Biochemist: The target is PTS sugar transporter subunit IIB from Oscillospiraceae: MDITSKKFNILACCAAGNGCCQLVSLKVKRVFTKLGLKCNVEANTVSVGKAIGQKYDVVYCSVSLEPQFADAKRKGAHVIPLKNIMSEAEIEEKTRAYLDELSKA

The starting nanobody, numbered sequentially like the target, is: QVQLVESGGGLVQAGGSLRLSCAASGRTFSAYGFAWFRQAPGKEREFVAAVDRLDITVYADSVKGRFTISRDNAKNTVFLQMNSLKPEDTAVYYCAAWEDPDDYESDEIELYWGQGTQVTVSS

This is the structural model for those sequences.
Amino acid sequence: MDITSKKFNILACCAAGNGCCQLVSLKVKRVFTKLGLKCNVEANTVSVGKAIGQKYDVVYCSVSLEPQFADAKRKGAHVIPLKNIMSEAEIEEKTRAYLDELSKA
Amino acid sequence: QVQLVESGGGLVQAGGSLRLSCAASGRTFSAYGFAWFRQAPGKEREFVAAVDRLDITVYADSVKGRFTISRDNAKNTVFLQMNSLKPEDTAVYYCAAWEDPDDYESDEIELYWGQGTQVTVSS
Repeated sequence: MDITSKKFNILACCAAGNGCCQLVSLKVKRVFTKLGLKCNVEANTVSVGKAIGQKYDVVYCSVSLEPQFADAKRKGAHVIPLKNIMSEAEIEEKTRAYLDELSKA
Repeated sequence: QVQLVESGGGLVQAGGSLRLSCAASGRTFSAYGFAWFRQAPGKEREFVAAVDRLDITVYADSVKGRFTISRDNAKNTVFLQMNSLKPEDTAVYYCAAWEDPDDYESDEIELYWGQGTQVTVSS
């Protein structure tokens, strides 16, 4: 798949309130921008995200919250769990792995 | 160690515009990311907008298309242009800053806060 023309719809979820989620979304947007990719990043709570995650190309969340996305995954959500949600290096590494798999499909 | 001073708040009619400024002092303005938060009476402080040191921006859904965050590294100043103001935008607006290194190795971010500036939007 040619991913260079795609605009990714991304959801960032964390347990904390709006402020923490928005800083995570900034880091994700920074990674996609570094990779030369277009995206729209939204942030929400886990309680909302677990219900709507399948509507996005990819969902980022902490590893501790990943089990709450089980239903969303069954509905087709692609979830990238993060050990450290503020680690740009981890976000980039796992994003590159996701994009590599996507480009082979 | 960054010190933040907000200005530009005031009273404005619904539909009007206001521009907030956040003057940053201390070392290395260009190495920081900046955000605006707001807090209405009886509500939790909420995120409004952020810009990192690479000029990547994010906005709360409630302000997208109406508010614009920007930074001027030459003037050590962050701005929030607020257009199409609504009564629900009434709040104390806070400038915040965080150290934004190339290699981010911790999940804890310390925010440095300004004193806040009042914005009141009348019907």

Structural biologist: The structures and all effects on binding come from a model's predictions, with nothing measured in an assay.

Biochemist: What does T57L+D100Y do to the starting nanobody?

Structural biologist: Predicted binding is far weaker. In the reference, our best design so far, T57 in CDR2 hydrogen-bonds through its backbone to target K29, and D100 in CDR3 forms salt bridges with target K27 and R30. The variant cannot be placed reliably. Losing the acid is a plausible cause, but the swaps are not separated.

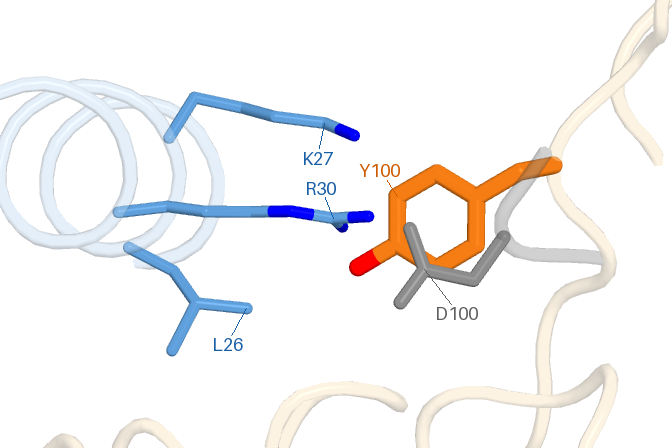
Binder D100Y, overlaid on the earlier pose near target L26, K27 and R30, with the old side chain gray, the new one orange and target residues blue. Only one of the repeated predictions is pictured each time, with dashes for its possible hydrogen bonds; some don't hold up in repeat predictions, and the text doesn't count them.

Biochemist: And S106W, in CDR3?

Structural biologist: It ranks worse. Serine only grazes target N84 and M86, while tryptophan rests against M86. The contacts don't explain why that costs anything.

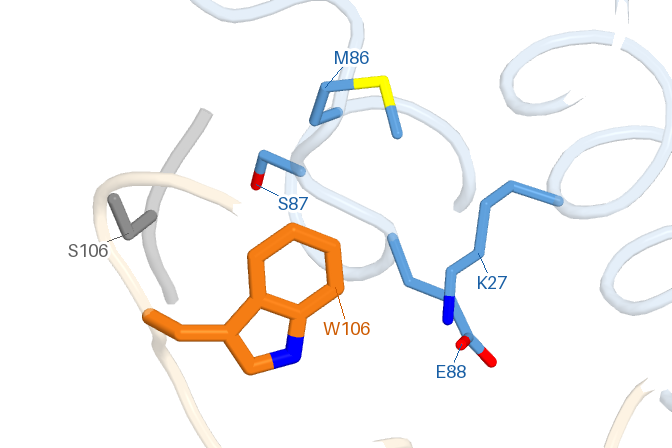
Binder S106W near target M86 and S87, with the old binder overlaid on the new pose.

Biochemist: What about D52W, in CDR2?

Structural biologist: Predicted affinity falls sharply. The aspartate lies against target L26 and forms a salt bridge with target R30. With tryptophan, no dependable binding mode emerges, which could reflect added bulk or lost charge.

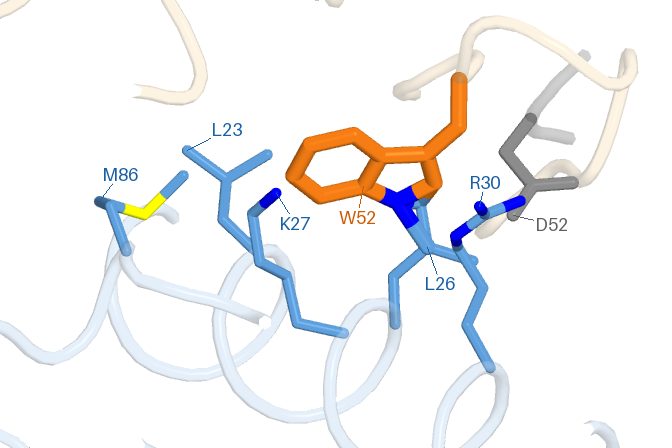
Binder D52W with target L23, L26, K27 and R30.

Biochemist: How does D107I in CDR3 fare?

Structural biologist: Predicted binding is about the same, so the reference stays. Aspartate contacts target N84 and makes a backbone hydrogen bond to it, whereas isoleucine just brushes target N84, I85 and M86. Binder D52 also gains packing against target R30. The acid at 107 seems dispensable.

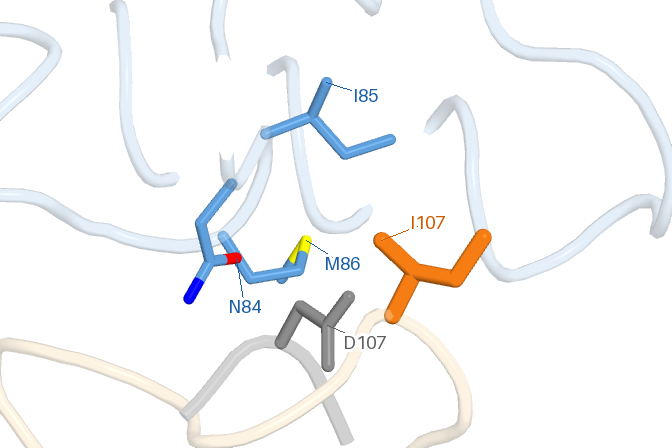
Binder D107I with target N84, I85 and M86.

Biochemist: What happens with D52N?

Structural biologist: It is computed to be highly unfavorable, and the pose becomes uncertain. Asparagine is nearly the size of aspartate but neutral, so it cannot form the salt bridge with target R30. That points to charge as the feature both swaps at 52 lack.

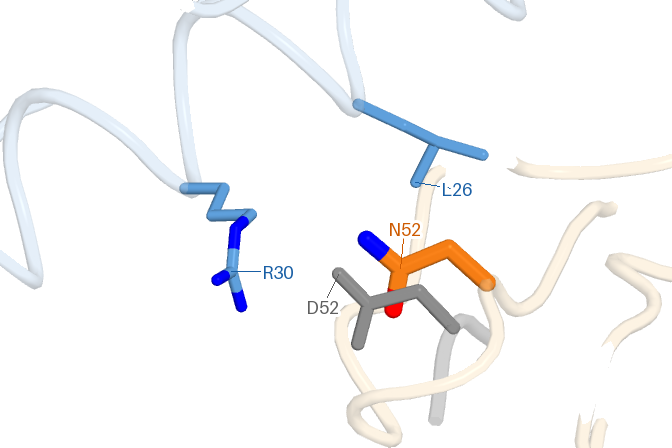
Binder D52N with target L26 and R30.

Biochemist: And L54Y+D100G?

Structural biologist: That design ranks far worse. In the reference, CDR2's L54 leans on target R30 while binder D100 pairs with target K27 and R30. The variant has no trustworthy pose. Glycine removes the acid and may loosen the loop, though the larger tyrosine could also be responsible.

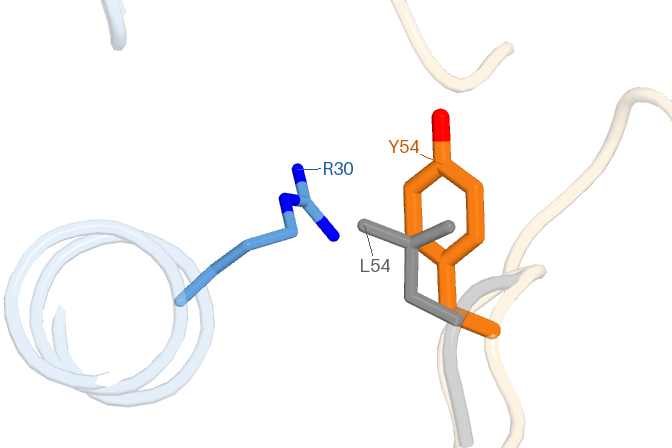
Binder L54Y with target R30.

Biochemist: What does R53G do in CDR2?

Structural biologist: It is predicted to impair binding severely, leaving no reliable pose. The arginine sits near target R30, a like charge, so the contacts don't explain this. Perhaps it helps shape the binder's loops, or glycine makes CDR2 too flexible.

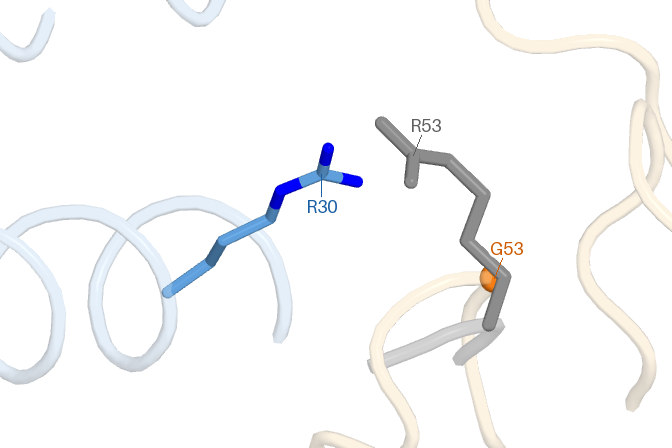
Binder R53G with target R30.

Biochemist: How about Y59D+D100S?

Structural biologist: Predicted binding is much weaker, and the docking is uncertain. Y59 in CDR2 has only a glancing contact with target Q22, while serine at binder position 100 cannot replace the salt bridges to target K27 and R30. I suspect that lost acid again, although Y59 might support the nanobody's fold.

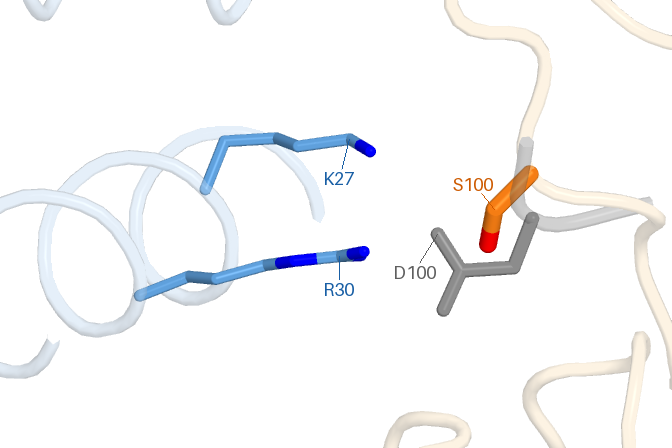
Binder D100S, overlaid on the earlier pose near target K27 and R30.

Biochemist: What comes of E108Y+I109P, in CDR3?

Structural biologist: Predicted affinity rises, and this becomes the reference. E108 has no lasting target contact, but tyrosine there settles against target C20 and I85. Position 109 trades isoleucine's contact with target M86 for proline's with target L23, and binder I56 gains target L26. Covering more nonpolar surface probably helps, and proline may stiffen the loop, but neither swap can take sole credit.

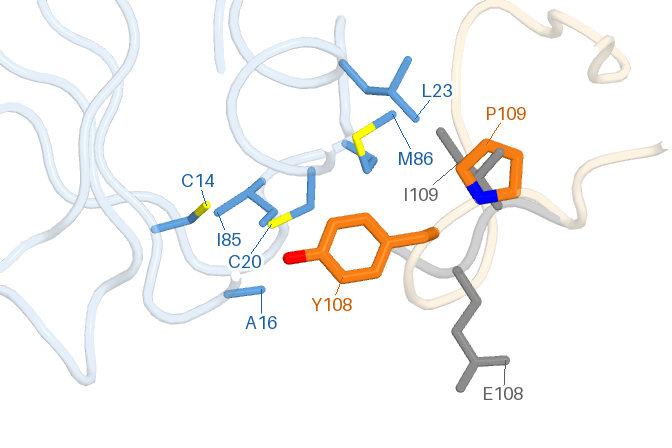
Binder E108Y+I109P with target C20, L23, I85 and M86.

Biochemist: On that background, what about D100K+D102E?

Structural biologist: It ranks far worse, with no credible pose. In the current reference, binder D100 and D102 both form salt bridges with target R30. D102 also makes a backbone hydrogen bond to target K27 and lies near the like-charged target E88. Glutamate preserves its charge, whereas lysine at 100 brings a positive charge toward R30. That reversal is the likelier problem, though it isn't isolated.

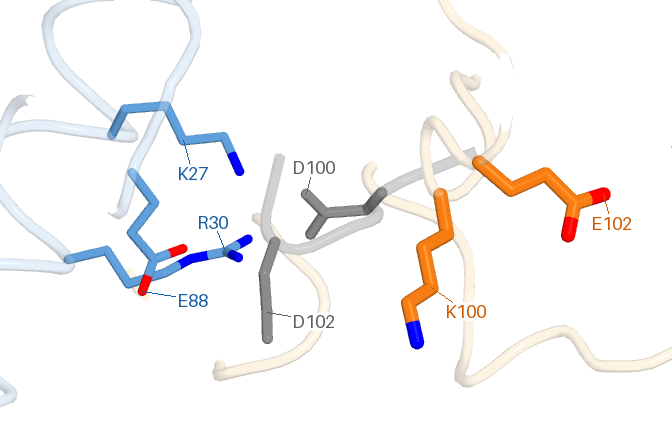
Binder D100K+D102E, overlaid on the earlier pose near target K27, R30 and E88.

Biochemist: And D103K, also in CDR3?

Structural biologist: The swap is computed to be unfavorable. Aspartate hydrogen-bonds to target S87 and to the backbone of target E88 and A89. Lysine scarcely reaches A89, and binder D102 loses its backbone bond to target K27. This site appears to want a hydrogen-bond acceptor, which lysine's charged tip cannot provide.

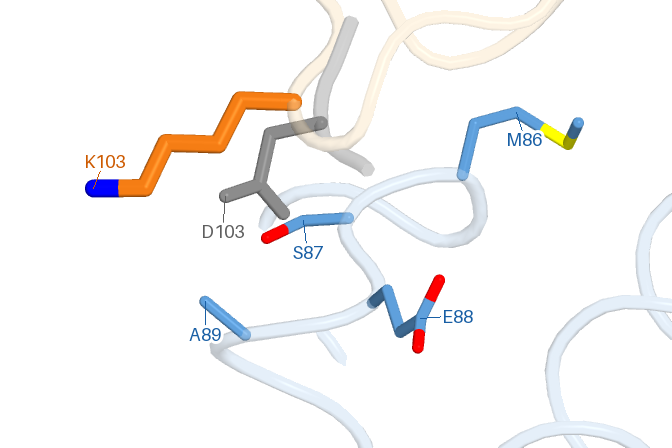
Binder D103K with target S87, E88 and A89.

Biochemist: What is the effect of I56W, in CDR2?

Structural biologist: Predicted affinity drops steeply. Isoleucine nestles among target L26, K29, R30 and T33, but tryptophan keeps only R30 and T33. Binder V58 shifts from target S25 to Q22, binder R53 is no longer near target R30, and binder D100 loses its salt bridge to R30. The large ring seems to push the interface out of register.

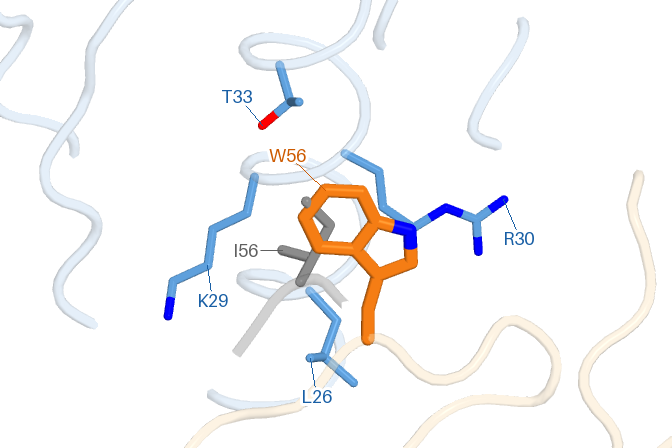
Binder I56W with target L26, K29, R30 and T33.

Biochemist: How does P101L+D102N in CDR3 compare?

Structural biologist: Predicted binding is stronger, making it the new reference. Both positions keep their backbone hydrogen bonds to target K27. Asparagine gives up the salt bridge with target R30, but now lies against target E88 and bonds to it backbone to backbone. Removing the repulsion from E88 may allow that approach. Replacing proline could also let the loop adjust, so the gain belongs to the pair.

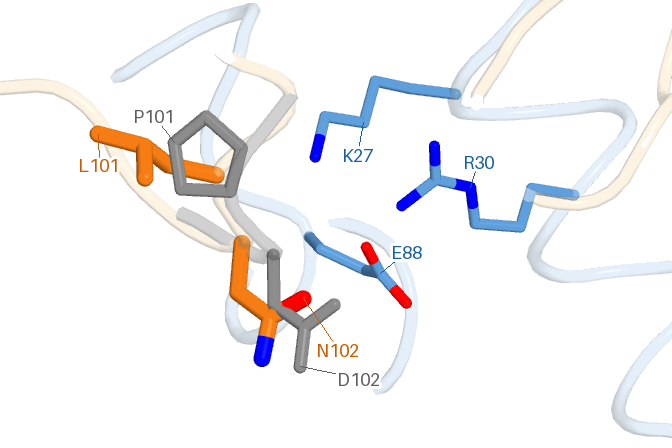
Binder P101L+D102N with target K27, R30 and E88.

Biochemist: What about Y104S, further along that loop?

Structural biologist: It is predicted to impair binding. The backbone hydrogen bond to target N84 survives, but the ring's contact with target M86 disappears. Binder D107 gains a hydrogen bond to the backbone of target I85, apparently too little to offset uncovering the methionine.

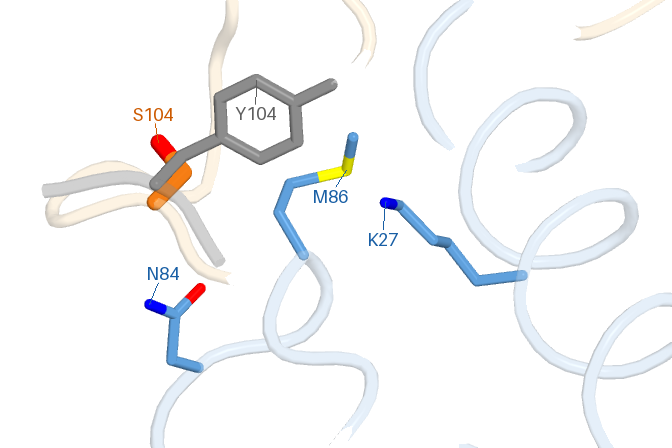
Binder Y104S with target K27, N84 and M86.

Biochemist: And R53W+T57W?

Structural biologist: The pair is computed to be very unfavorable, with no convincing placement. In the reference, binder R53 is near target R30 and binder T57 makes its backbone bond to target K29. Large rings may distort CDR2, but R53G also ranks far worse, so losing the arginine could be enough.

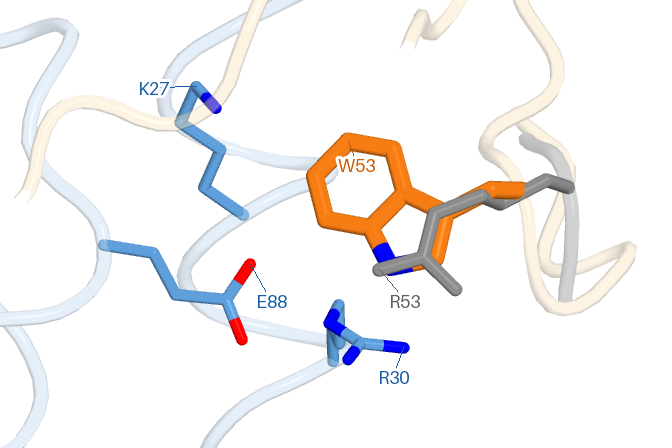
Binder R53W with target K27, R30 and E88.

Biochemist: What does D103E do?

Structural biologist: It ranks better and becomes the reference. Glutamate retains aspartate's hydrogen bond and packing with target S87, while its bond to the target backbone moves from E88 to A89. The extra methylene probably lets the same acidic group sit more comfortably at the start of that helix, where backbone NH groups are available.

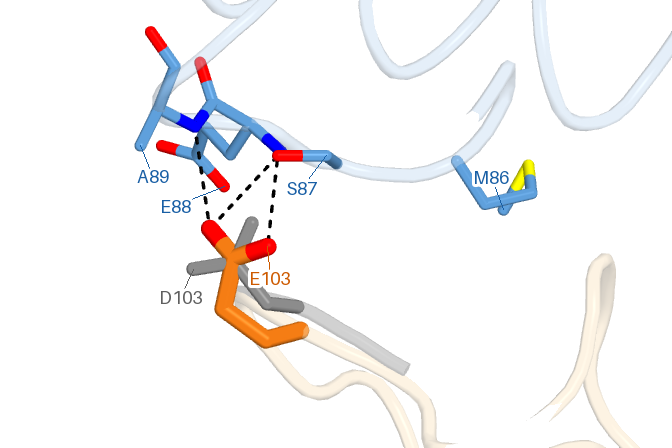
Binder D103E with target S87, E88 and A89.

Biochemist: How does D52L fare?

Structural biologist: Predicted binding is far weaker, and the pose is again unreliable. Leucine might suit neighboring target L26, but it cannot form a salt bridge with target R30. Bulky, polar and aliphatic replacements all point to a need for the negative charge.

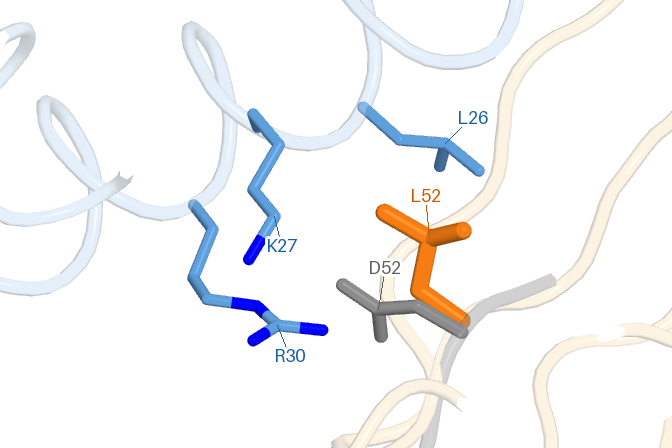
Binder D52L, overlaid on the earlier pose near target L26, K27 and R30.

Biochemist: And E103Y?

Structural biologist: Predicted affinity falls. Glutamate's hydrogen bonds to target S87 and the A89 backbone give way to a faint contact with target M86. Binder N102 loses its backbone bond to target K27, although binder D100 gains a salt bridge there. As with lysine, removing the carboxylate seems to unsettle the neighboring loop.

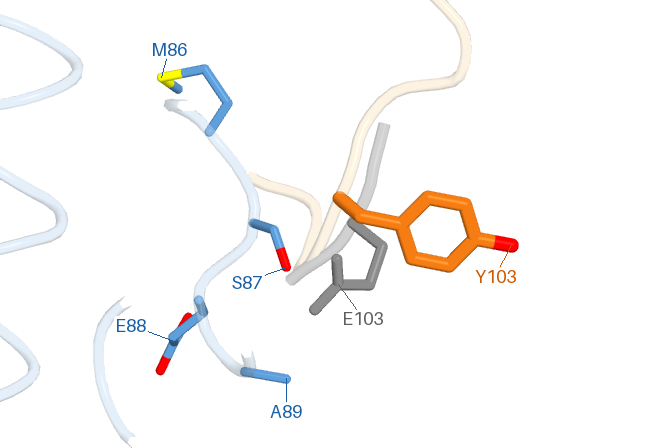
Binder E103Y with target M86, S87, E88 and A89.

Biochemist: Which design is best overall?

Structural biologist: The one carrying P101L+D102N+D103E+E108Y+I109P, all in CDR3. It ranks far better than the start and has a confidently predicted interface. Its sequence is: QVQLVESGGGLVQAGGSLRLSCAASGRTFSAYGFAWFRQAPGKEREFVAAVDRLDITVYADSVKGRFTISRDNAKNTVFLQMNSLKPEDTAVYYCAAWEDLNEYESDYPELYWGQGTQVTVSS

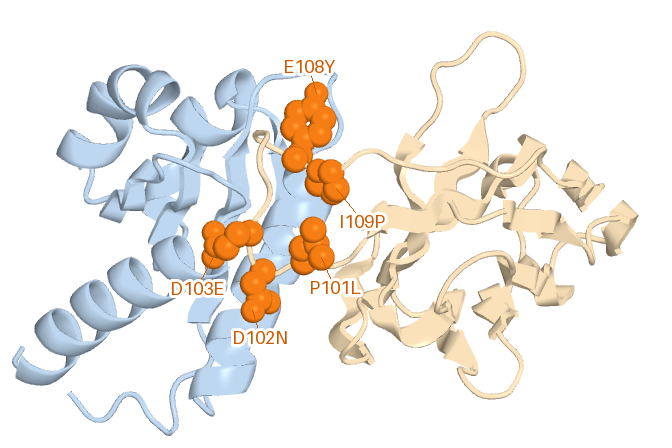
The whole final complex, with the target pale blue, the binder pale orange and side chains that differ from the start as orange spheres.

Biochemist: So what does this target want from a binder?

Structural biologist: The predictions favor acids facing target R30. The evidence is clearest for binder D52, since swaps at D100 always come with another change. They also favor a carboxylate at binder position 103, preferably glutamate, bonding to target S87 and the nearby backbone. Neutral N102, paired with L101, suits the spot beside target E88.

Around those polar contacts, they favor fitted nonpolar side chains: binder I56 against the helix bearing target L26, Y104 on target M86, and the Y108 and P109 pair over target C20, L23 and M86. Binder W98 also covers target L23 and L26, though no swap probes it.

They argue against removing the acids at binder positions 52, 100 and 103, shrinking Y104, or placing tryptophan at 56 or 106. They also favor keeping binder R53, despite the like charge beside it.